The target is a bacterial protein containing a polymerase beta nucleotidyltransferase domain.

Target sequence: MRPKILIDKKEIVKKISDFFKGRNEILFAYIFGSFTEDETFNDVDIGIYLNPESLPTEVFYEVELSNQLEKILKIPVDIVILNKTSDFILHKATKGIMVKNNNDQIRTDYITKHWKMYWDFKDKIREQVMEMKRGNR

Starting binder, a 77-residue minibinder: SMEEQLRFLFDQMAQTLREHGVGSPEFRFVLRRFYRFLKRAIRKNSKKLDALIEEAPPELQPILRQLLDKLLEFVRQ

The target site centres on a helix carrying Glu62, Val63, Glu64, Asn67, Glu70 and Lys71. Beside it lie a loop with exposed hydrophobic residues, Val59 and Phe60, and a strand bearing Asp78. The binder meets this surface mainly through helices 2 and 4.

All structures and outcomes here are computed, and none is confirmed by experiment. Every substitution is in the binder, and each round is compared with the reference, the best design so far.

## Round 1

Good or bad for binding: Phe37→Val?

Prediction: Good. Position 37, in helix 2, makes no steady target contact with either side chain, and binder Ile63 loses its packing against target Val59. The contacts do not explain the gain, which may be indirect. Val37 is carried forward in the new reference.

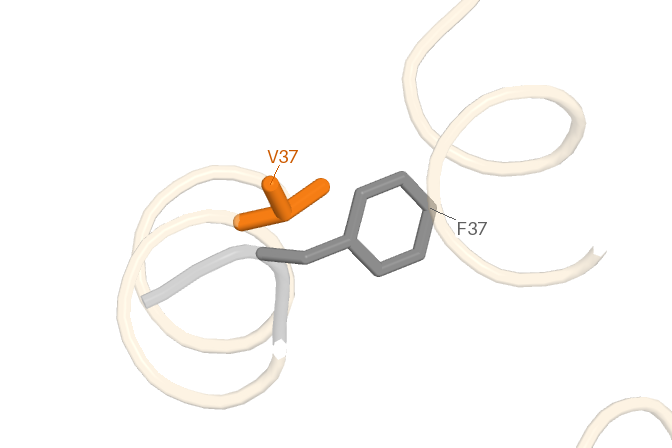
Phe37→Val, with the old side chain gray and the new one orange; target residues, blue in these close-ups, are too distant to appear. Each close-up shows one of several predicted models, with close polar atoms joined by dashes; a bond that most other predictions lack is treated as absent in the text.

## Round 2

Could you say whether Tyr35→Phe with Arg43→Glu is favourable for binding?

Prediction: No, strongly unfavourable; the binder cannot be placed reliably. In helix 2 of the reference, Tyr35 packs against target Val63 and Asn67 and hydrogen-bonds to the latter, while Arg43 forms a salt bridge with target Glu70. Phenylalanine lacks the hydroxyl, and glutamate would face a like charge. Either could be responsible.

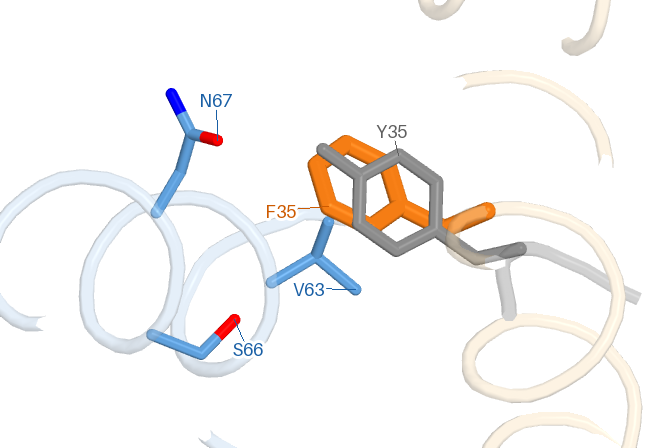
Tyr35→Phe beside target Val63, Ser66 and Asn67.

## Round 3

Does Leu31→Ile with Lys39→Glu strengthen the binder's hold?

Prediction: No, binding gets much weaker, with no dependable pose. Both positions are in helix 2, where Leu31 rests against target Phe60 and Lys39 pairs with target Glu70. Isoleucine branches closer to the backbone, and glutamate could turn attraction into repulsion. Their effects cannot be separated.

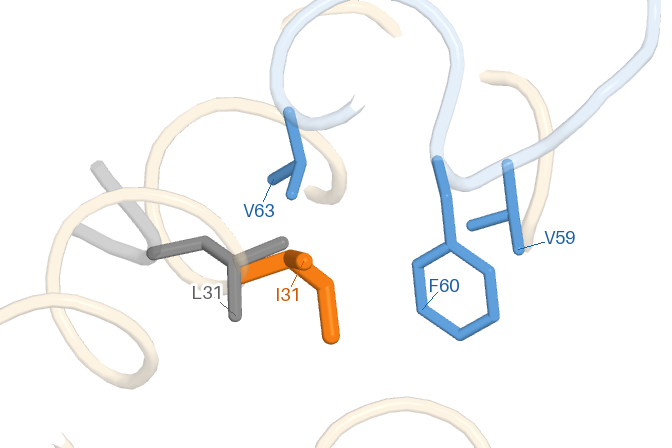
Leu31→Ile near target Val59, Phe60 and Val63.

## Round 4

Good or bad for binding: Leu17→Lys with Gln77→Asn?

Prediction: Neither. Position 17, in helix 1, has no steady target contact before or after. At the binder's tail, Gln77 hydrogen-bonds to target Lys71, and Asn77 does so through its backbone. Binder Phe74 also gains packing against that lysine. The interface changes little, and the reference stays.

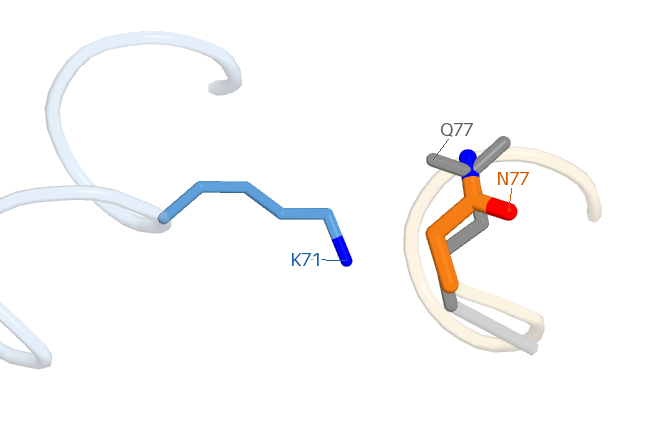
Gln77→Asn beside target Lys71.

## Round 5

Is Leu67→Ile a favourable change for binding?

Prediction: No, highly unfavourable, and the binding mode becomes uncertain. Leu67, in helix 4, fits against target Phe60 and Val63. Isoleucine is equally large and similarly hydrophobic, so shape probably matters: its early branch may fit this patch poorly or sit less comfortably in the helix.

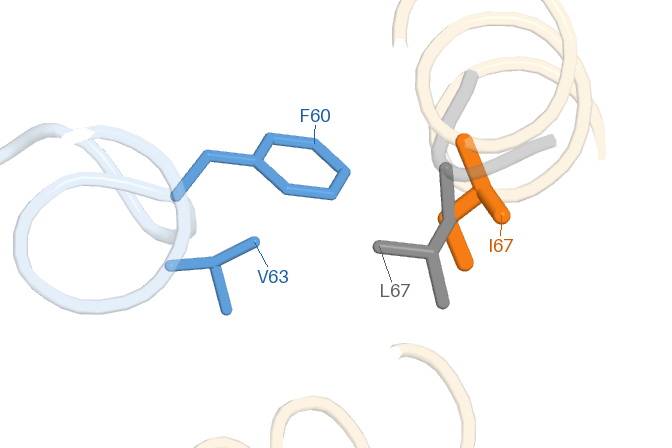
Leu67→Ile beside target Phe60 and Val63.

## Round 6

Does Ile63→Asp tighten binding?

Prediction: No, it weakens binding greatly, leaving no trustworthy pose. Ile63, in helix 4, is one of several binder residues surrounding target Phe60. Aspartate offers little hydrophobic surface, and burying its charge against an aromatic ring would probably be costly.

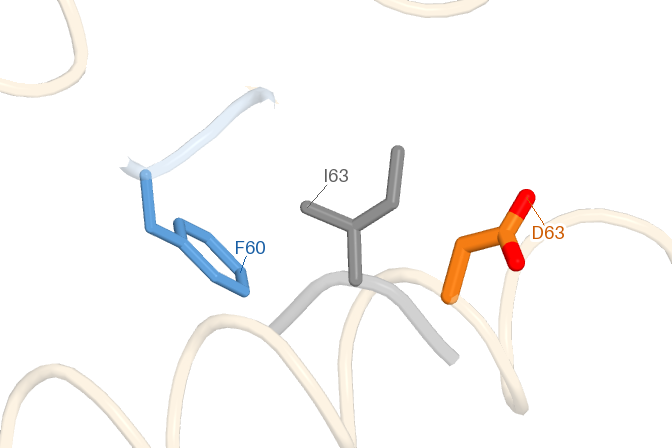
Ile63→Asp near target Phe60, with the variant laid onto the earlier design's pose.

## Round 7

Good or bad for binding: Lys39→Gln?

Prediction: Neither. Lysine's salt bridge with target Glu70 disappears, and glutamine only grazes target Asn67 and Glu70. The bridge therefore seems dispensable, perhaps because binder Arg43 also pairs with that glutamate in the reference. Removing a charge is milder than reversing it, so round 3 remains unresolved. The reference keeps Lys39.

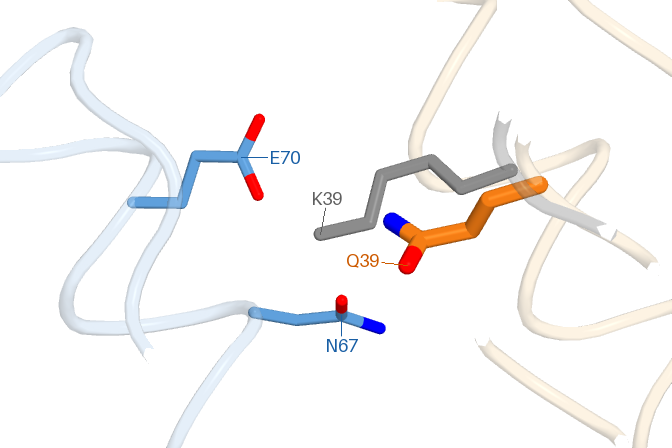
Lys39→Gln near target Asn67 and Glu70.

## Round 8

Would you call Gly23→Lys with Tyr35→Phe favourable for binding?

Prediction: No, very unfavourable, with no reliable placement. Gly23 lies in the loop before helix 2 and has no steady target contact. Phe35 again removes the hydroxyl that can bond to target Asn67. Its presence in two large losses makes it suspect, though it comes with another substitution each time.

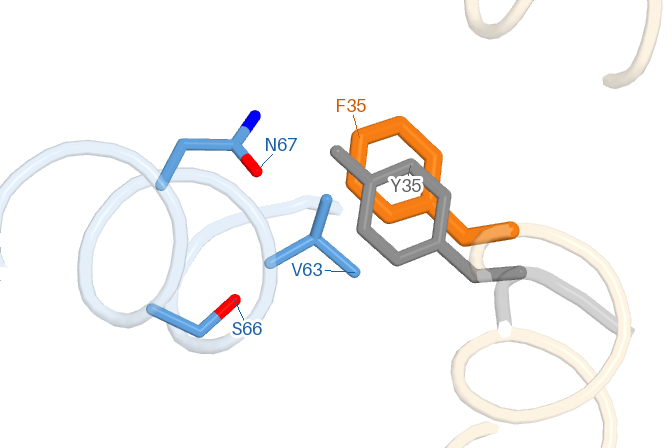
Tyr35→Phe shown with target Val63, Ser66 and Asn67.

## Round 9

Does Arg36→Lys with Leu67→Ile strengthen binding?

Prediction: No, binding is far weaker and the pose is unresolved. Arg36, in helix 2, forms a salt bridge with target Asp78; lysine keeps the charge but has fewer hydrogen-bond donors. Ile67, at the target Phe60 patch, is enough on its own for such a loss, so little is learned about Lys36.

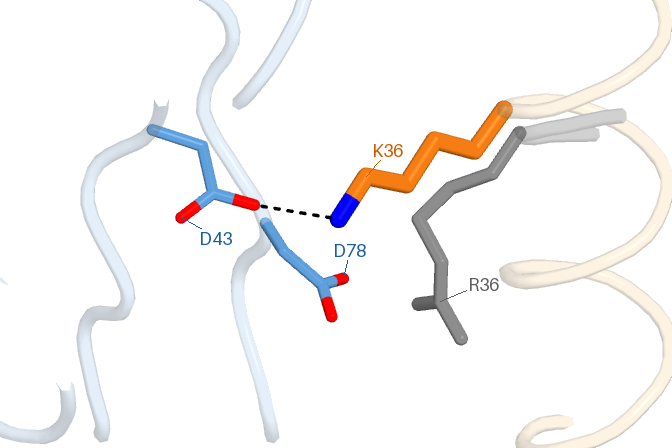
Arg36→Lys near target Asp43 and Asp78.

## Round 10

Good or bad for binding: Arg28→Ser?

Prediction: Very bad. From helix 2, Arg28 packs against target Val59 and Glu62, hydrogen-bonds to the Val59 backbone and forms a salt bridge with Glu62. Serine merely brushes that glutamate. Losing reach and positive charge together probably removes an anchor.

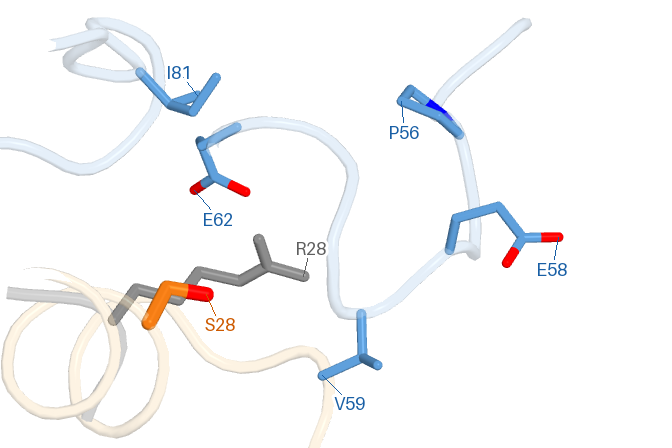
Arg28→Ser amid target Pro56, Glu58, Val59, Glu62 and Ile81.

## Round 11

Could you say whether Phe74→Val favours binding?

Prediction: It is neutral. Phe74, late in helix 4, lies against target Asn67 and Glu70, and valine keeps only the Asn67 contact. Meanwhile binder Arg36 gains packing against target Asp78, and binder Lys39 bonds to the backbone of target Val77, possibly compensating. The ring appears unnecessary, but the reference retains it.

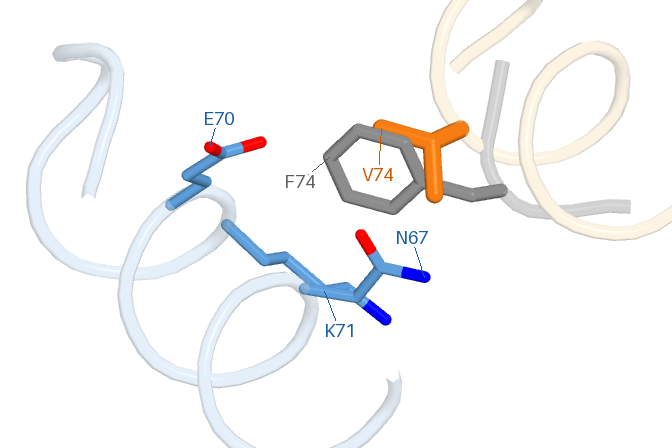
Phe74→Val near target Asn67, Glu70 and Lys71.

## Round 12

Does Phe74→Gln strengthen the hold on the target?

Prediction: No, binding gets weaker. Glutamine packs against target Asn67 and hydrogen-bonds to both its side chain and backbone, while the contact with target Glu70 goes. Since valine is tolerated, this position may prefer nonpolar surface. New hydrogen bonds need not repay the cost of stripping water from a polar group.

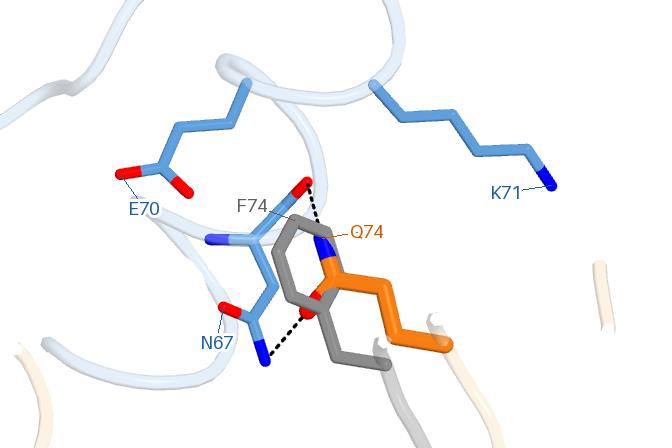
Phe74→Gln near target Asn67, Glu70 and Lys71.

## Round 13

Good or bad for binding: Leu31→Met with Ile63→Ser?

Prediction: Very bad, with no credible pose. Leu31 and Ile63 press on target Phe60 from different helices. Methionine is hydrophobic but more flexible, while serine is small and polar. Lost hydrophobic cover at 63 would fit the aspartate result, but neither substitution is isolated here.

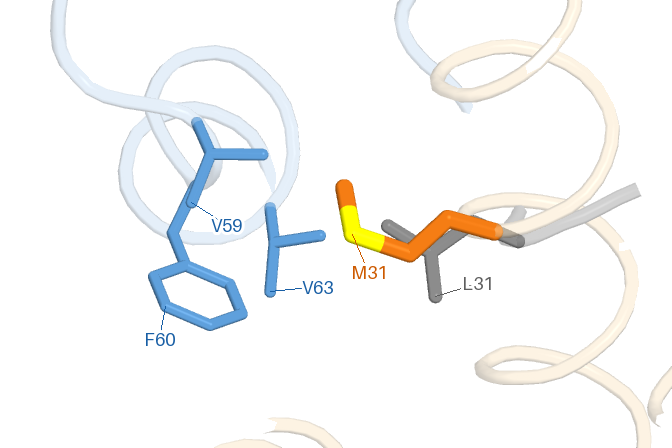
Leu31→Met near target Val59, Phe60 and Val63.

## Round 14

Is Val22→Asp with Phe27→Arg favourable for binding?

Prediction: No, strongly unfavourable; no arrangement of the complex is dependable. Val22, in the loop, packs against target Val59, which Phe27 in helix 2 touches lightly. Both replacements bring charge to a hydrophobic spot, and losing Phe27 might also disturb the binder's own packing. Their shares are unknown.

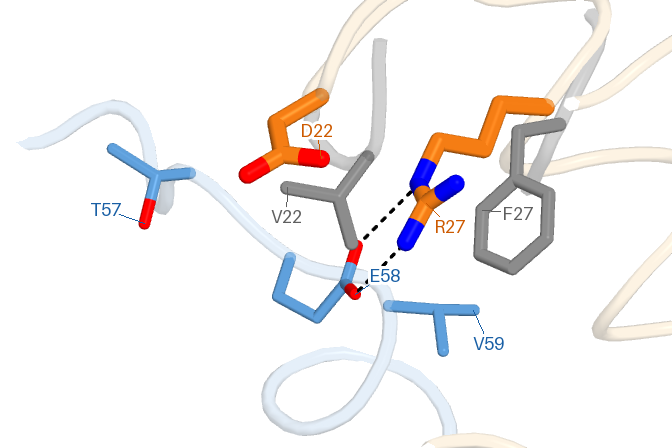
Val22→Asp and Phe27→Arg near target Thr57, Glu58 and Val59.

## Round 15

Does Gly23→Gln with Tyr35→Asn strengthen binding?

Prediction: Yes, greatly. Gln23 hydrogen-bonds to the backbone of target Thr57, where glycine has no steady contact. Asn35 gives up tyrosine's packing against target Asn67 but keeps the hydrogen bond to it and the contact with target Val63.

Binder Lys39 now also packs against and bonds to target Asn67, perhaps using space freed by the ring. Binder Phe74 shifts from target Glu70 to Lys71, and binder Leu67 loses contact with target Val63.

Tyrosine and asparagine can both make the bond that phenylalanine cannot, suggesting that polarity matters more than aromatic bulk at 35. Neither substitution can take sole credit, and both enter the new reference.

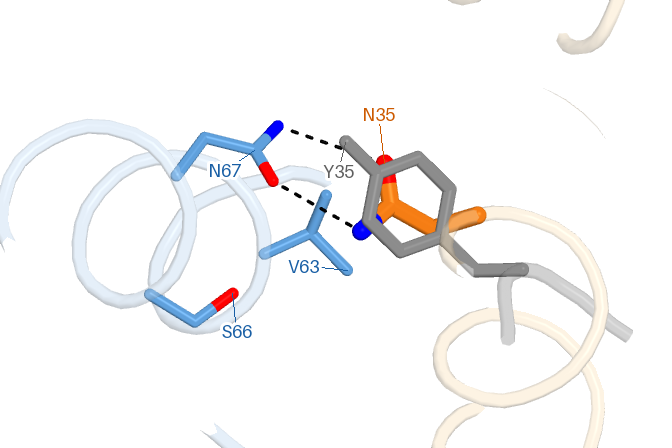
Tyr35→Asn beside target Val63, Ser66 and Asn67.

## Round 16

Good or bad for binding: Leu31→Tyr with Phe74→Asp?

Prediction: Very bad, and the binder has no reliable position. Tyrosine may crowd the spot where Leu31 meets target Phe60. Aspartate replaces a ring lying against target Asn67 and Lys71; it could pair with the lysine, but glutamine's result suggests that polarity is unwelcome at 74. Either change could account for the loss.

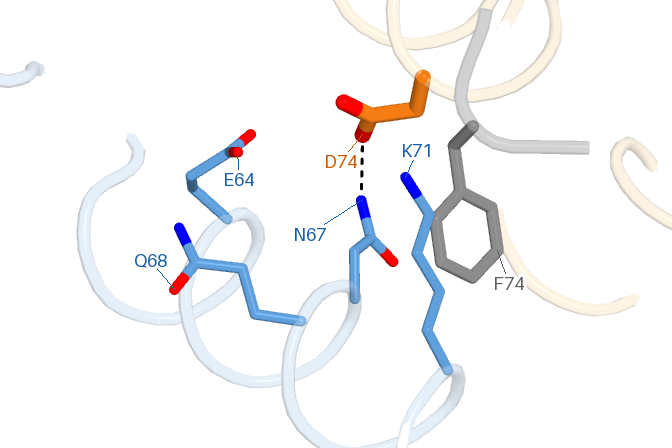
Phe74→Asp near target Glu64, Asn67, Gln68 and Lys71.

## Round 17

Would Arg28→Trp be a favourable change for binding?

Prediction: No, highly unfavourable. Tryptophan packs broadly against target Leu50, Pro56, Tyr61, Glu62 and Ile81 and bonds to the backbone of target Val59. Gone are arginine's salt bridge with target Glu62 and its bond to the backbone of target Glu58.

Binder Arg32 and Arg36 gain salt bridges with target Glu62 and Asp78, respectively, yet these do not compensate. With both serine and tryptophan losing heavily, arginine's charge and reach seem to matter more than contact area.

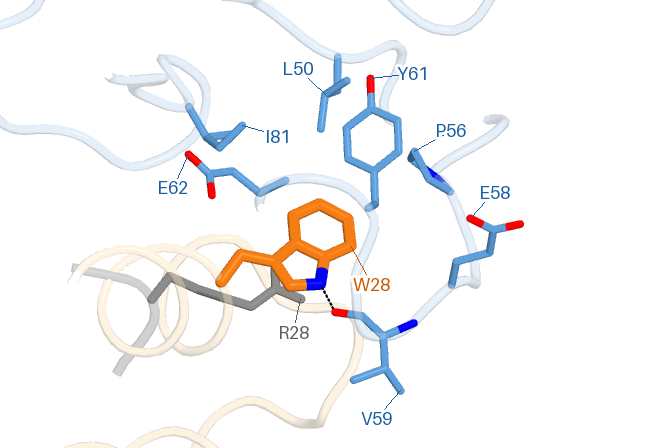
Arg28→Trp amid target Leu50, Pro56, Val59, Tyr61, Glu62 and Ile81.

## Round 18

Does Leu67→Asn strengthen the binder's hold?

Prediction: No, binding gets much weaker. Asparagine still touches target Phe60, but binder Arg32 loses packing against target Glu62, and binder Phe74 against target Lys71. An amide is probably a poor partner for the ring. Together with isoleucine's result, this suggests a need for both leucine's shape and its hydrophobicity.

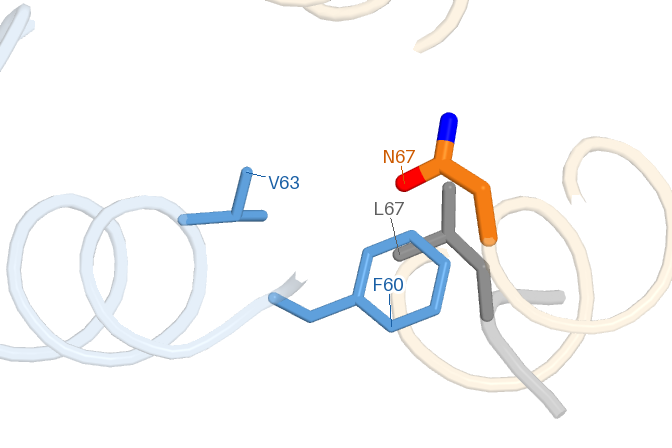
Leu67→Asn near target Phe60 and Val63.

## What the target wants

The best design is the reference from round 15, carrying Gly23→Gln, Tyr35→Asn and Phe37→Val. It has a confidently modelled interface and is predicted to bind far better than the start.

Final sequence: SMEEQLRFLFDQMAQTLREHGVQSPEFRFVLRRFNRVLKRAIRKNSKKLDALIEEAPPELQPILRQLLDKLLEFVRQ

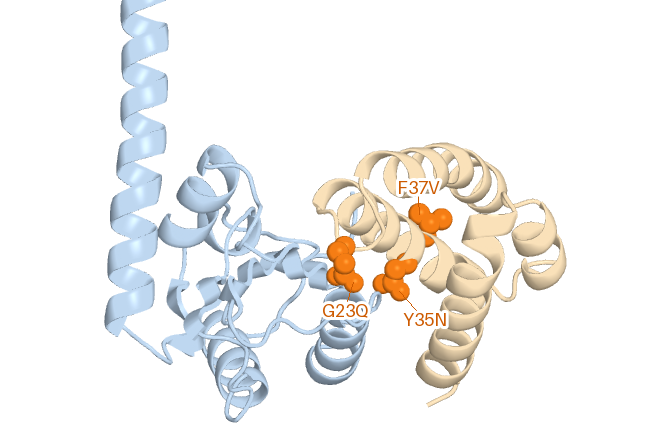
The final complex, target pale blue and binder pale orange, with side chains that differ from the start as orange spheres.

The predictions favor hydrophobic cover for target Phe60 from binder Leu31, Ile63 and Leu67, flanked by Gln66 and Lys70, with Val22 against target Val59. Leu67 tolerates neither replacement tried, and Ile63 does not tolerate aspartate. Evidence for Leu31 and Val22 comes only from paired substitutions.

Around this patch, they favor positive side chains facing the target's acids, most clearly Arg28 against target Glu62. Binder Arg32 pairs with target Asp78, Lys70 with target Glu64, and Lys39 and Arg43 with target Glu70, although glutamine can stand in at 39.

They also favor Asn35 bonding to target Asn67 together with Gln23 reaching the backbone of target Thr57, a nonpolar residue at 74, and valine at 37, away from the interface. They argue against polar or charged replacements at 63 and 67, isoleucine at 67 and giving up Arg28. Less certainly, they discourage phenylalanine at 35 and acidic residues opposite target Glu70.